User: What chemical problem does this site on nicotinamidase, from an unclassified Phytomonas, pose for a nanobody?

Expert: The site mixes loops and helices, with aromatic rings and a proline lying near charged groups. A binder has to cover the greasy patches while leaving polar atoms a partner or access to water. All structures and outcomes here come from computational prediction rather than measurement, so real binding may differ.

User: Here is the target: METINPKTDALLVVDVQNDFALPTGALYVPHSEALIPKINQLLSQHTFRICVGTQDWHPNNHSSFKTYGGPWPVHCIRGTHGAALHADLNEAYLQAIIRKGTLAELESYSAFFDTNGGATGLEGLLCSLGVRRVVVCGIALDYCVFETVKSAVSCGFEVLVLEDLCQALSDESGGKAMEEMRAAGVKVLLSSELCSPKKDDKGQFNV

And the starting nanobody: QVQLQESGGGLVQPGGSLRLSCAASGTIFSESDMGWYRQAPGKERELVASIFPTGYTLYAESVEGRFTISRDNVKNTLYLQMNSLKPEDTAMYYCRDRYTNSWGQGTQVTVSS

Co-folded model of the target and the binder:
């Protein structure tokens, strides 16, 4: 069991966007829509210092697209329905949104940095709020989640990944991602292994 | 300096097979998003296959089912197994590290009877 510290723990909800989470999405990750009720339950059950959502937010000429030499179909075009967070994700629990992949020439698989090391501002936000540990969930376990987790470790955060609240692009690459995260010192848990600290007589957390 | 060196190209008959290799140095290969590209005479360079650090792969429609990309993170080597080769596969094949945006020199594949 891992106790959430509402003063120093952040939750990162990675890329729960229509293009990934709807069957009609441009880069649909099968079964990812089933995460949303579980993520909403997590958000309602625990108090974090901050809950942050992330979005791929690409210009229409982004280098990740096949027509521009990248490996992916066109997806998450900024300001479009495809880039919007899934409507069923309860945004009322998200205090901040970090948008990534905004420059045509740069990949930003990680929510923390683009491929040239340019910061998204997420590290600064978390550090300014006294965050010491990040809990990570979202899409895709073996891509954006994986890269975000690696960045978080390199920034010096303790990292928990909720495996039941992540969806991989494939079982094989998802398994590899988990192995590499564990090897890097990341705790891989089920959401049921989290608990909240006790409250005192005034309803304040005892941390 | 990132250095990428392709090998394994050559002349092969239609229906034949070749295996391309790309040896990488000067990069953290295990963390790189790698790809094979090809360029036929008079045509634009196109993505053939890509593989992420986690092993997830993507293929061009024209090669899916015939080509297999793989990586060996111990040997820092990227591979492209090309089966059921067609004359249309004739091209210069390039290895690319998308993390560093680095390219190899290329290896020629020629498929002719």
């Amino acid at each position: 069991m891992e106790t959430i510290n509402p003063k120093t723990d952040a939750l990162l909800v990675v890329d729960v966007q229509n293009d990934f989470a709807l069957p009609t999405g441009a880069l649909y990750v099968p079964h990812s829509e089933a995460l949303i009720p579980k993520i909403n339950q997590l958000l309602s059950q625990h108090t974090f210092r901050i809950c942050v959502g992330t979005q791929d937010w690409h210009p229409n000429n982004h280098s990740s697209f096949k027509t521009y030499g990248g490996p992916w179909p066109v997806h998450c075009i900024r300001g479009t329905h495809g880039a919007a967070l899934h409507a069923d994700l309860n945004e009322a629990y998200l205090q901040a949104i970090i948008r990534k992949g905004t420059l045509a020439e740069l990949e930003s698989y990680s929510a923390f940095f683009d491929t040239n090391g340019g910061a998204t501002g997420l590290e600064g936000l978390l550090c300014s709020l006294g965050v010491r540990r990040v809990v990570v969930c979202g899409i895709a376990l073996d891509y954006c989640v994986f890269e975000t987790v690696k960045s978080a470790v390199s920034c010096g955060f303790e990292v928990l990944v909720l495996e039941d609240l992540c969806q991989a692009l494939s079982d094989e690459s998802g398994g590899k991602a988990m192995e590499e995260m564990r090897a890097a010192g990341v705790k891989v848990l089920l959401s049921s292994e989290l608990c909240s600290p006790k409250k005192d007589d005034k309803g304040q957390f005892n941390v | 300096q990132v250095q990428l060196q392709e090998s394994g190209g050559g002349l092969v008959q239609p229906g034949g097979s070749l295996r391309l290799s790309c040896a990488a140095s000067g990069t953290i290969f295990s963390e790189s998003d790698m790809g094979w590209y090809r360029q036929a005479p008079g045509k634009e360079r196109e993505l053939v296959a890509s593989i992420f650090p986690t092993g997830y792969t993507l293929y061009a429609e024209s090669v899916e089912g015939r080509f297999t990309i793989s990586r060996d993170n111990v040997k820092n080597t990227l591979y492209l197994q090309m089966n059921s080769l067609k004359p249309e596969d004739t091209a210069m094949y390039y290895c690319r590290d998308r993390y560093t945006n680095s390219w190899g020199q290329g290896t020629q594949v020629t498929v002719s009877s």

Numbering runs sequentially along each chain, without an antibody scheme. Each design modifies the template, meaning the best design so far, and is compared with it. What does Y to T at position 56 do?

Expert: It is predicted to destabilize the complex greatly. In the template, Y56 of CDR2 rests against the target's W72, L169 and S170. The variant has no reliable pose, but threonine is probably too short to cover that surface.

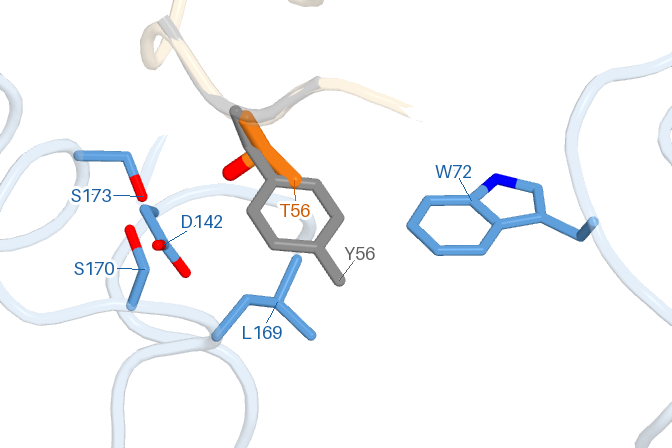
Y to T at binder position 56, laid onto the template's pose near target W72, L169 and S170, with the old side chain gray, the new one orange and target residues blue. Dashes in these pictures mark polar contacts in a single prediction; the text counts only contacts that most of the models share.

User: What about D to M at position 33 with T to F at position 54?

Expert: The pair ranks far lower. D33, in CDR1, hydrogen-bonds to the target's Y109. T54, in CDR2, hydrogen-bonds to the backbone of target D142 and nestles against D142, F146, S173 and A177. Both replacements are larger and nonpolar, but with no dependable pose and simultaneous mutations, neither can be singled out.

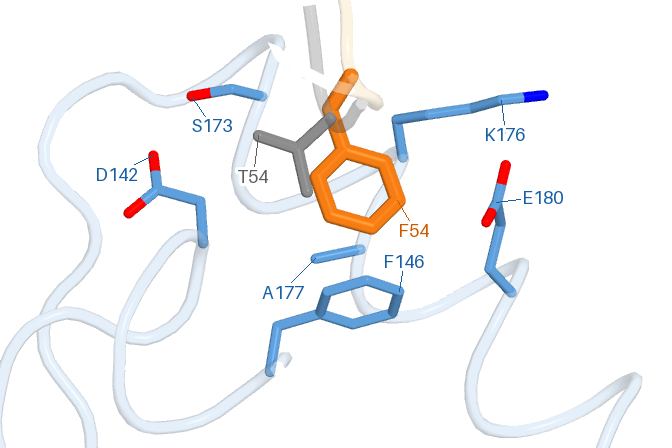
T to F at binder position 54, with target D142, F146, S173 and A177.

User: And D to N at position 33 alone?

Expert: Predicted affinity decreases sharply, and the binder's placement becomes uncertain. Asparagine keeps aspartate's size and could still hydrogen-bond to target Y109, so the negative charge or the carboxylate's geometry may matter.

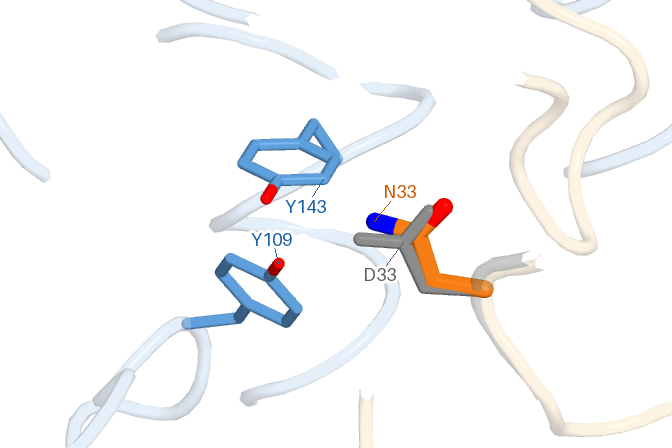
D to N at binder position 33, laid onto the template's pose beside target Y109 and Y143.

User: How does L to I at position 58 fare?

Expert: It ranks higher and becomes the template. This CDR2 residue lies against the target's P71 and W72 both before and after, so the contacts do not explain the gain. Isoleucine branches nearer the backbone, which might suit those rings or steady the binder's strand.

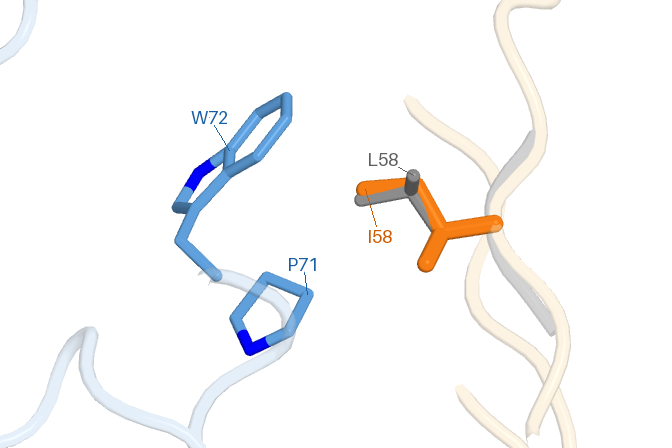
L to I at binder position 58, with target P71 and W72.

User: With I58 in place, what about D to I at position 33 and Y to F at position 56?

Expert: Together they are predicted to weaken binding greatly, leaving no trustworthy pose. Isoleucine cannot make the hydrogen bond to target Y109, while phenylalanine keeps a ring for W72, L169 and S170 but lacks the hydroxyl. Position 33 is already sensitive, so this does not show whether that hydroxyl is needed.

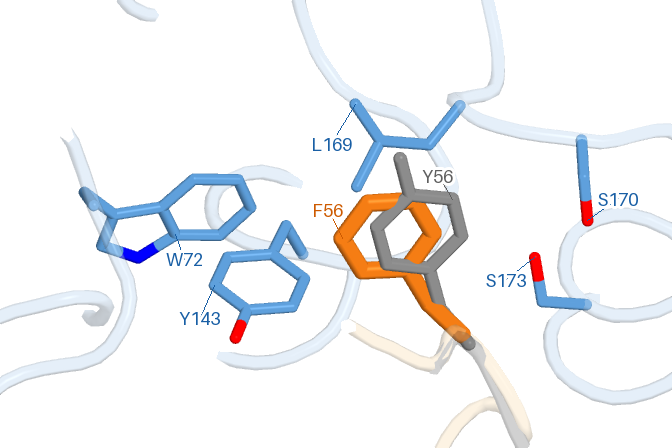
Y to F at binder position 56, laid onto the template's pose among target W72, Y143, L169 and S170.

User: What does D to N at position 33 do on this template?

Expert: Again it ranks far lower, without a reliable pose. An amide seems a poor substitute for the carboxylate facing target Y109, whether the binder carries L58 or I58.

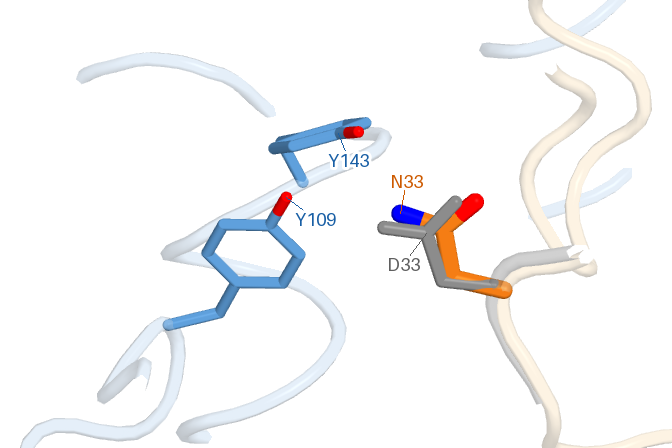
D to N at binder position 33, overlaid on the template's pose near target Y109 and Y143.

User: And D to Q at position 33?

Expert: That is predicted to diminish binding steeply. Glutamine is neutral and longer, which could misplace its polar end relative to target Y109, though the pose is too uncertain to tell.

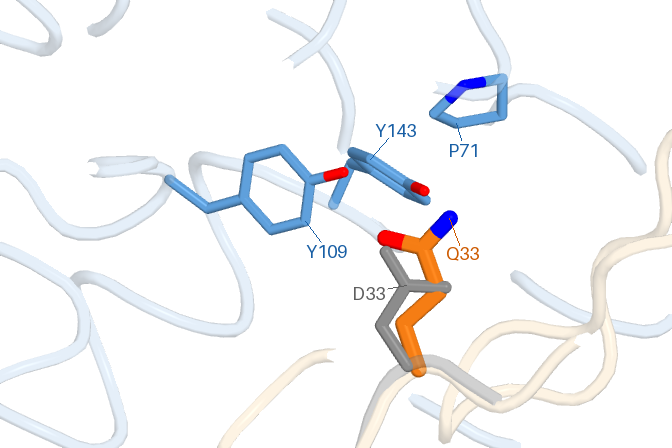
D to Q at binder position 33, laid onto the template's pose with target P71, Y109 and Y143.

User: What happens with P to V at position 53 and G to D at position 55?

Expert: Predicted affinity decreases greatly, with no convincing pose. In CDR2, P53 only grazes the target's F146, E147, K176 and E180, and G55 brushes S173. Proline restricts the backbone and glycine permits unusual turns, so they may shape the loop that presents T54. Either mutation, or both, could be responsible.

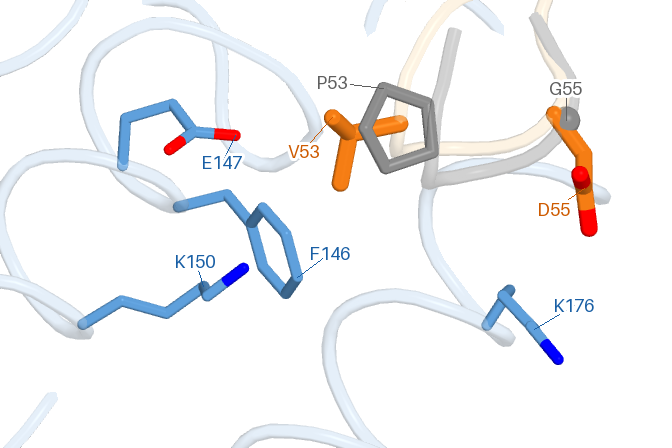
P to V at binder position 53 and G to D at 55, laid onto the template's pose near target F146, E147, K150 and K176.

User: How about D to R at position 33?

Expert: The design ranks far lower and has no dependable pose. Arginine reverses the charge and adds considerable length, which plausibly disrupts the spot where aspartate meets target Y109.

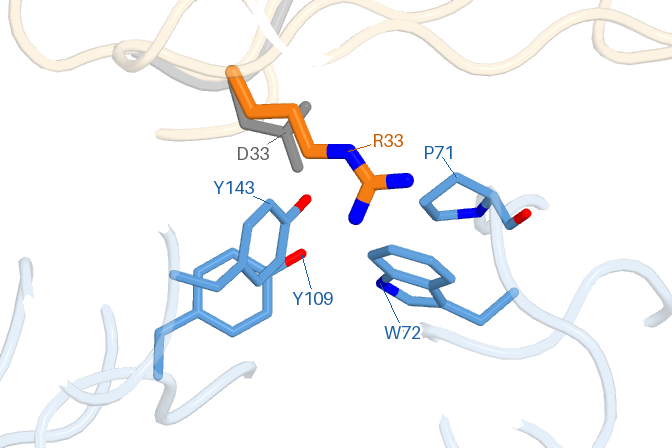
D to R at binder position 33, laid onto the template's pose with target P71, W72, Y109 and Y143.

User: What does T to S at position 54 do?

Expert: It is predicted to destabilize the complex severely, and the placement is unresolved. Serine retains a hydroxyl that could reach the backbone of target D142, but loses the methyl group. That suggests threonine's branched shape matters in the niche lined by F146, S173 and A177.

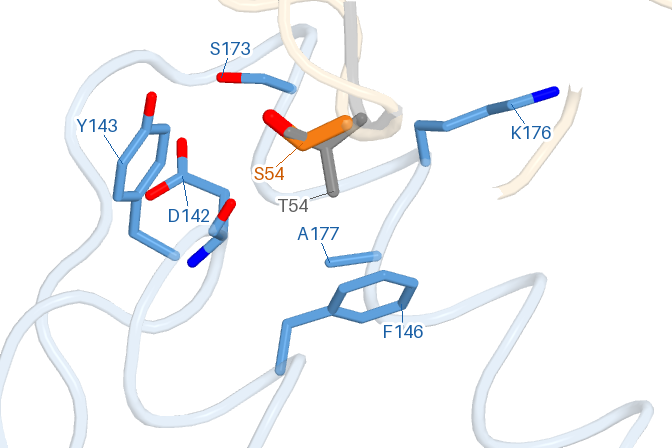
T to S at binder position 54, laid onto the template's pose among target D142, F146, S173 and A177.

User: And T to N at position 54?

Expert: This ranks far lower too, with an unreliable pose. Asparagine can hydrogen-bond, but its longer, flat amide probably cannot meet target D142 and fit against F146 as threonine does.

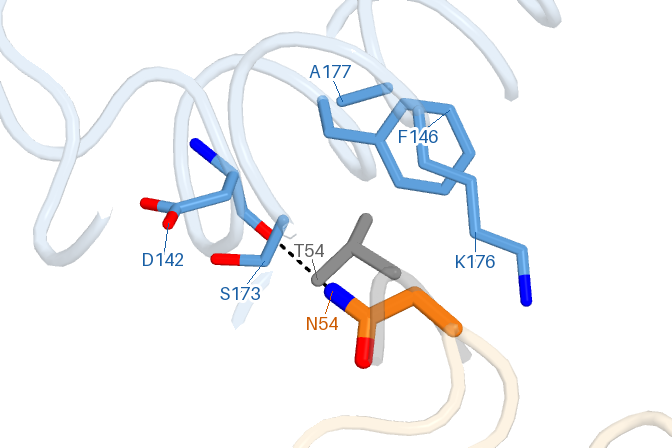
T to N at binder position 54, with target D142, F146, S173 and A177.

User: What about Y to N at position 99?

Expert: The mutation is predicted to strengthen binding and joins I58 in the template. Y99, in CDR3, leans on the target's T115, whereas N99 hardly reaches it. Reduced contact does not explain the gain, though a smaller side chain might let the binder settle differently.

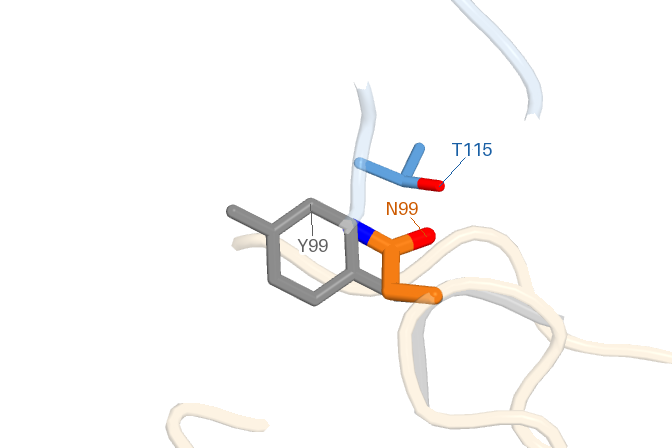
Y to N at binder position 99, with target T115.

User: How do F to Y at position 52 and R to N at position 96 fare?

Expert: They are predicted to diminish binding greatly, leaving no credible pose. In the current template, F52 of CDR2 sits against the target's Y109, Y143 and E147, and R96 of CDR3 hydrogen-bonds to the backbone of G69. The added hydroxyl might crowd the ring's neighbors, and asparagine may be too short to reach G69. Their effects cannot be separated.

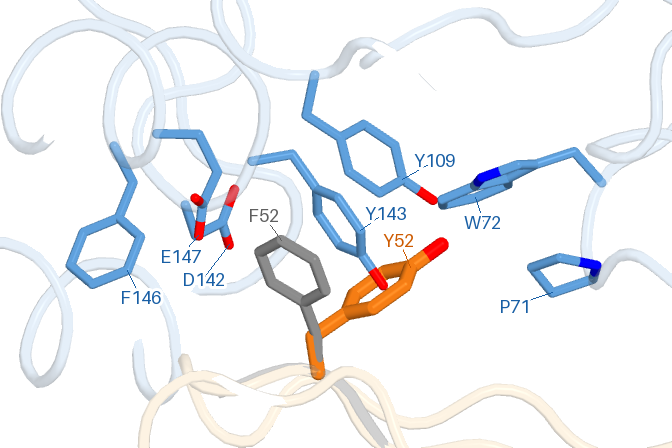
F to Y at binder position 52, laid onto the template's pose near target Y109, Y143 and E147.

User: What about E to D at position 31 with R to F at position 98?

Expert: Predicted affinity increases, and both mutations enter the template. In CDR1, E31 only skims the target's K150, while the shorter D31 forms a salt bridge with it. In CDR3, R98 gives up a salt bridge with target E107, and F98 finds no consistent partner. The binder also loses Y56's contact with W72 and R96's hydrogen bond to G69. The new bridge may outweigh those losses, but neither mutation appears alone, so neither earns the credit.

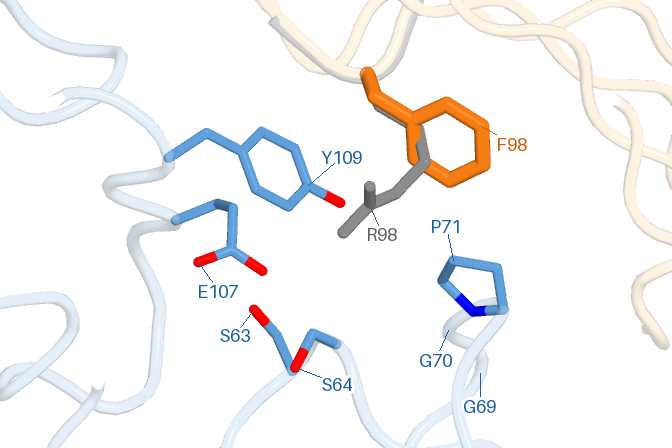
R to F at binder position 98, with target G69, P71, E107 and Y109.

User: And D to S at position 33?

Expert: It ranks far lower, with no reliable pose. D33 makes only glancing contact with target Y109 in this template, so that hydrogen bond cannot be the whole explanation. Its charge or its influence on the binder's own loops may matter more.

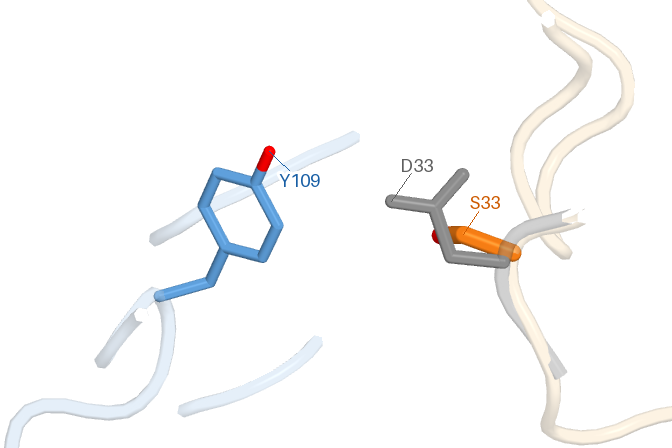
D to S at binder position 33, laid onto the template's pose beside target Y109.

User: Which design ranks highest overall?

Expert: The one carrying D31, I58, F98 and N99. It ranks far higher than the start, and its interface is predicted with confidence.

Its sequence is: QVQLQESGGGLVQPGGSLRLSCAASGTIFSDSDMGWYRQAPGKERELVASIFPTGYTIYAESVEGRFTISRDNVKNTLYLQMNSLKPEDTAMYYCRDFNTNSWGQGTQVTVSS

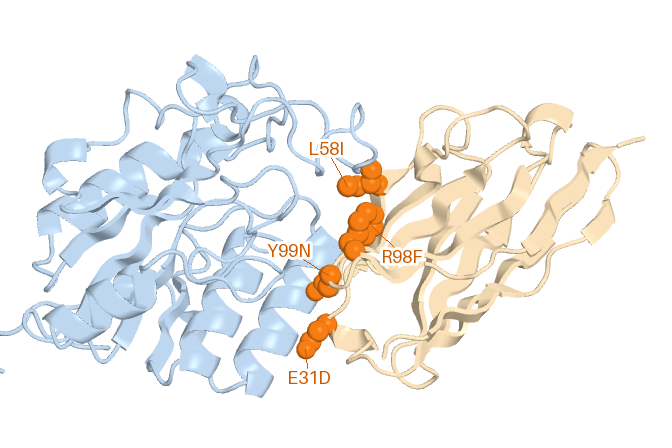
The whole final complex, with the target pale blue, the binder pale orange and side chains that differ from the start as orange spheres.

User: What does this target want from a binder?

Expert: The predictions favor an interface centered on CDR2. Binder position 54 suits threonine, which combines a hydrogen bond to the target's D142 backbone with a snug fit against F146, S173 and A177. Aromatic rings flank it, with F52 against target Y109, Y143 and E147, and Y56 against Y143, L169, S170 and S173.

Aliphatic side chains cover the target's proline-containing loop, with I58 on P71 and W72 and framework L47 on P71. Framework Y37 hydrogen-bonds to the target's G69 backbone, and an acidic D31 pairs with target K150. CDR3 seems more tolerant at positions 98 and 99, where the favored residues make little contact.

The predictions argue against replacing the binder's D33 or T54, even conservatively, or shrinking Y56 to threonine. Changing P53 with G55, or F52 with R96, is also disfavored, although the individual contributions remain unknown.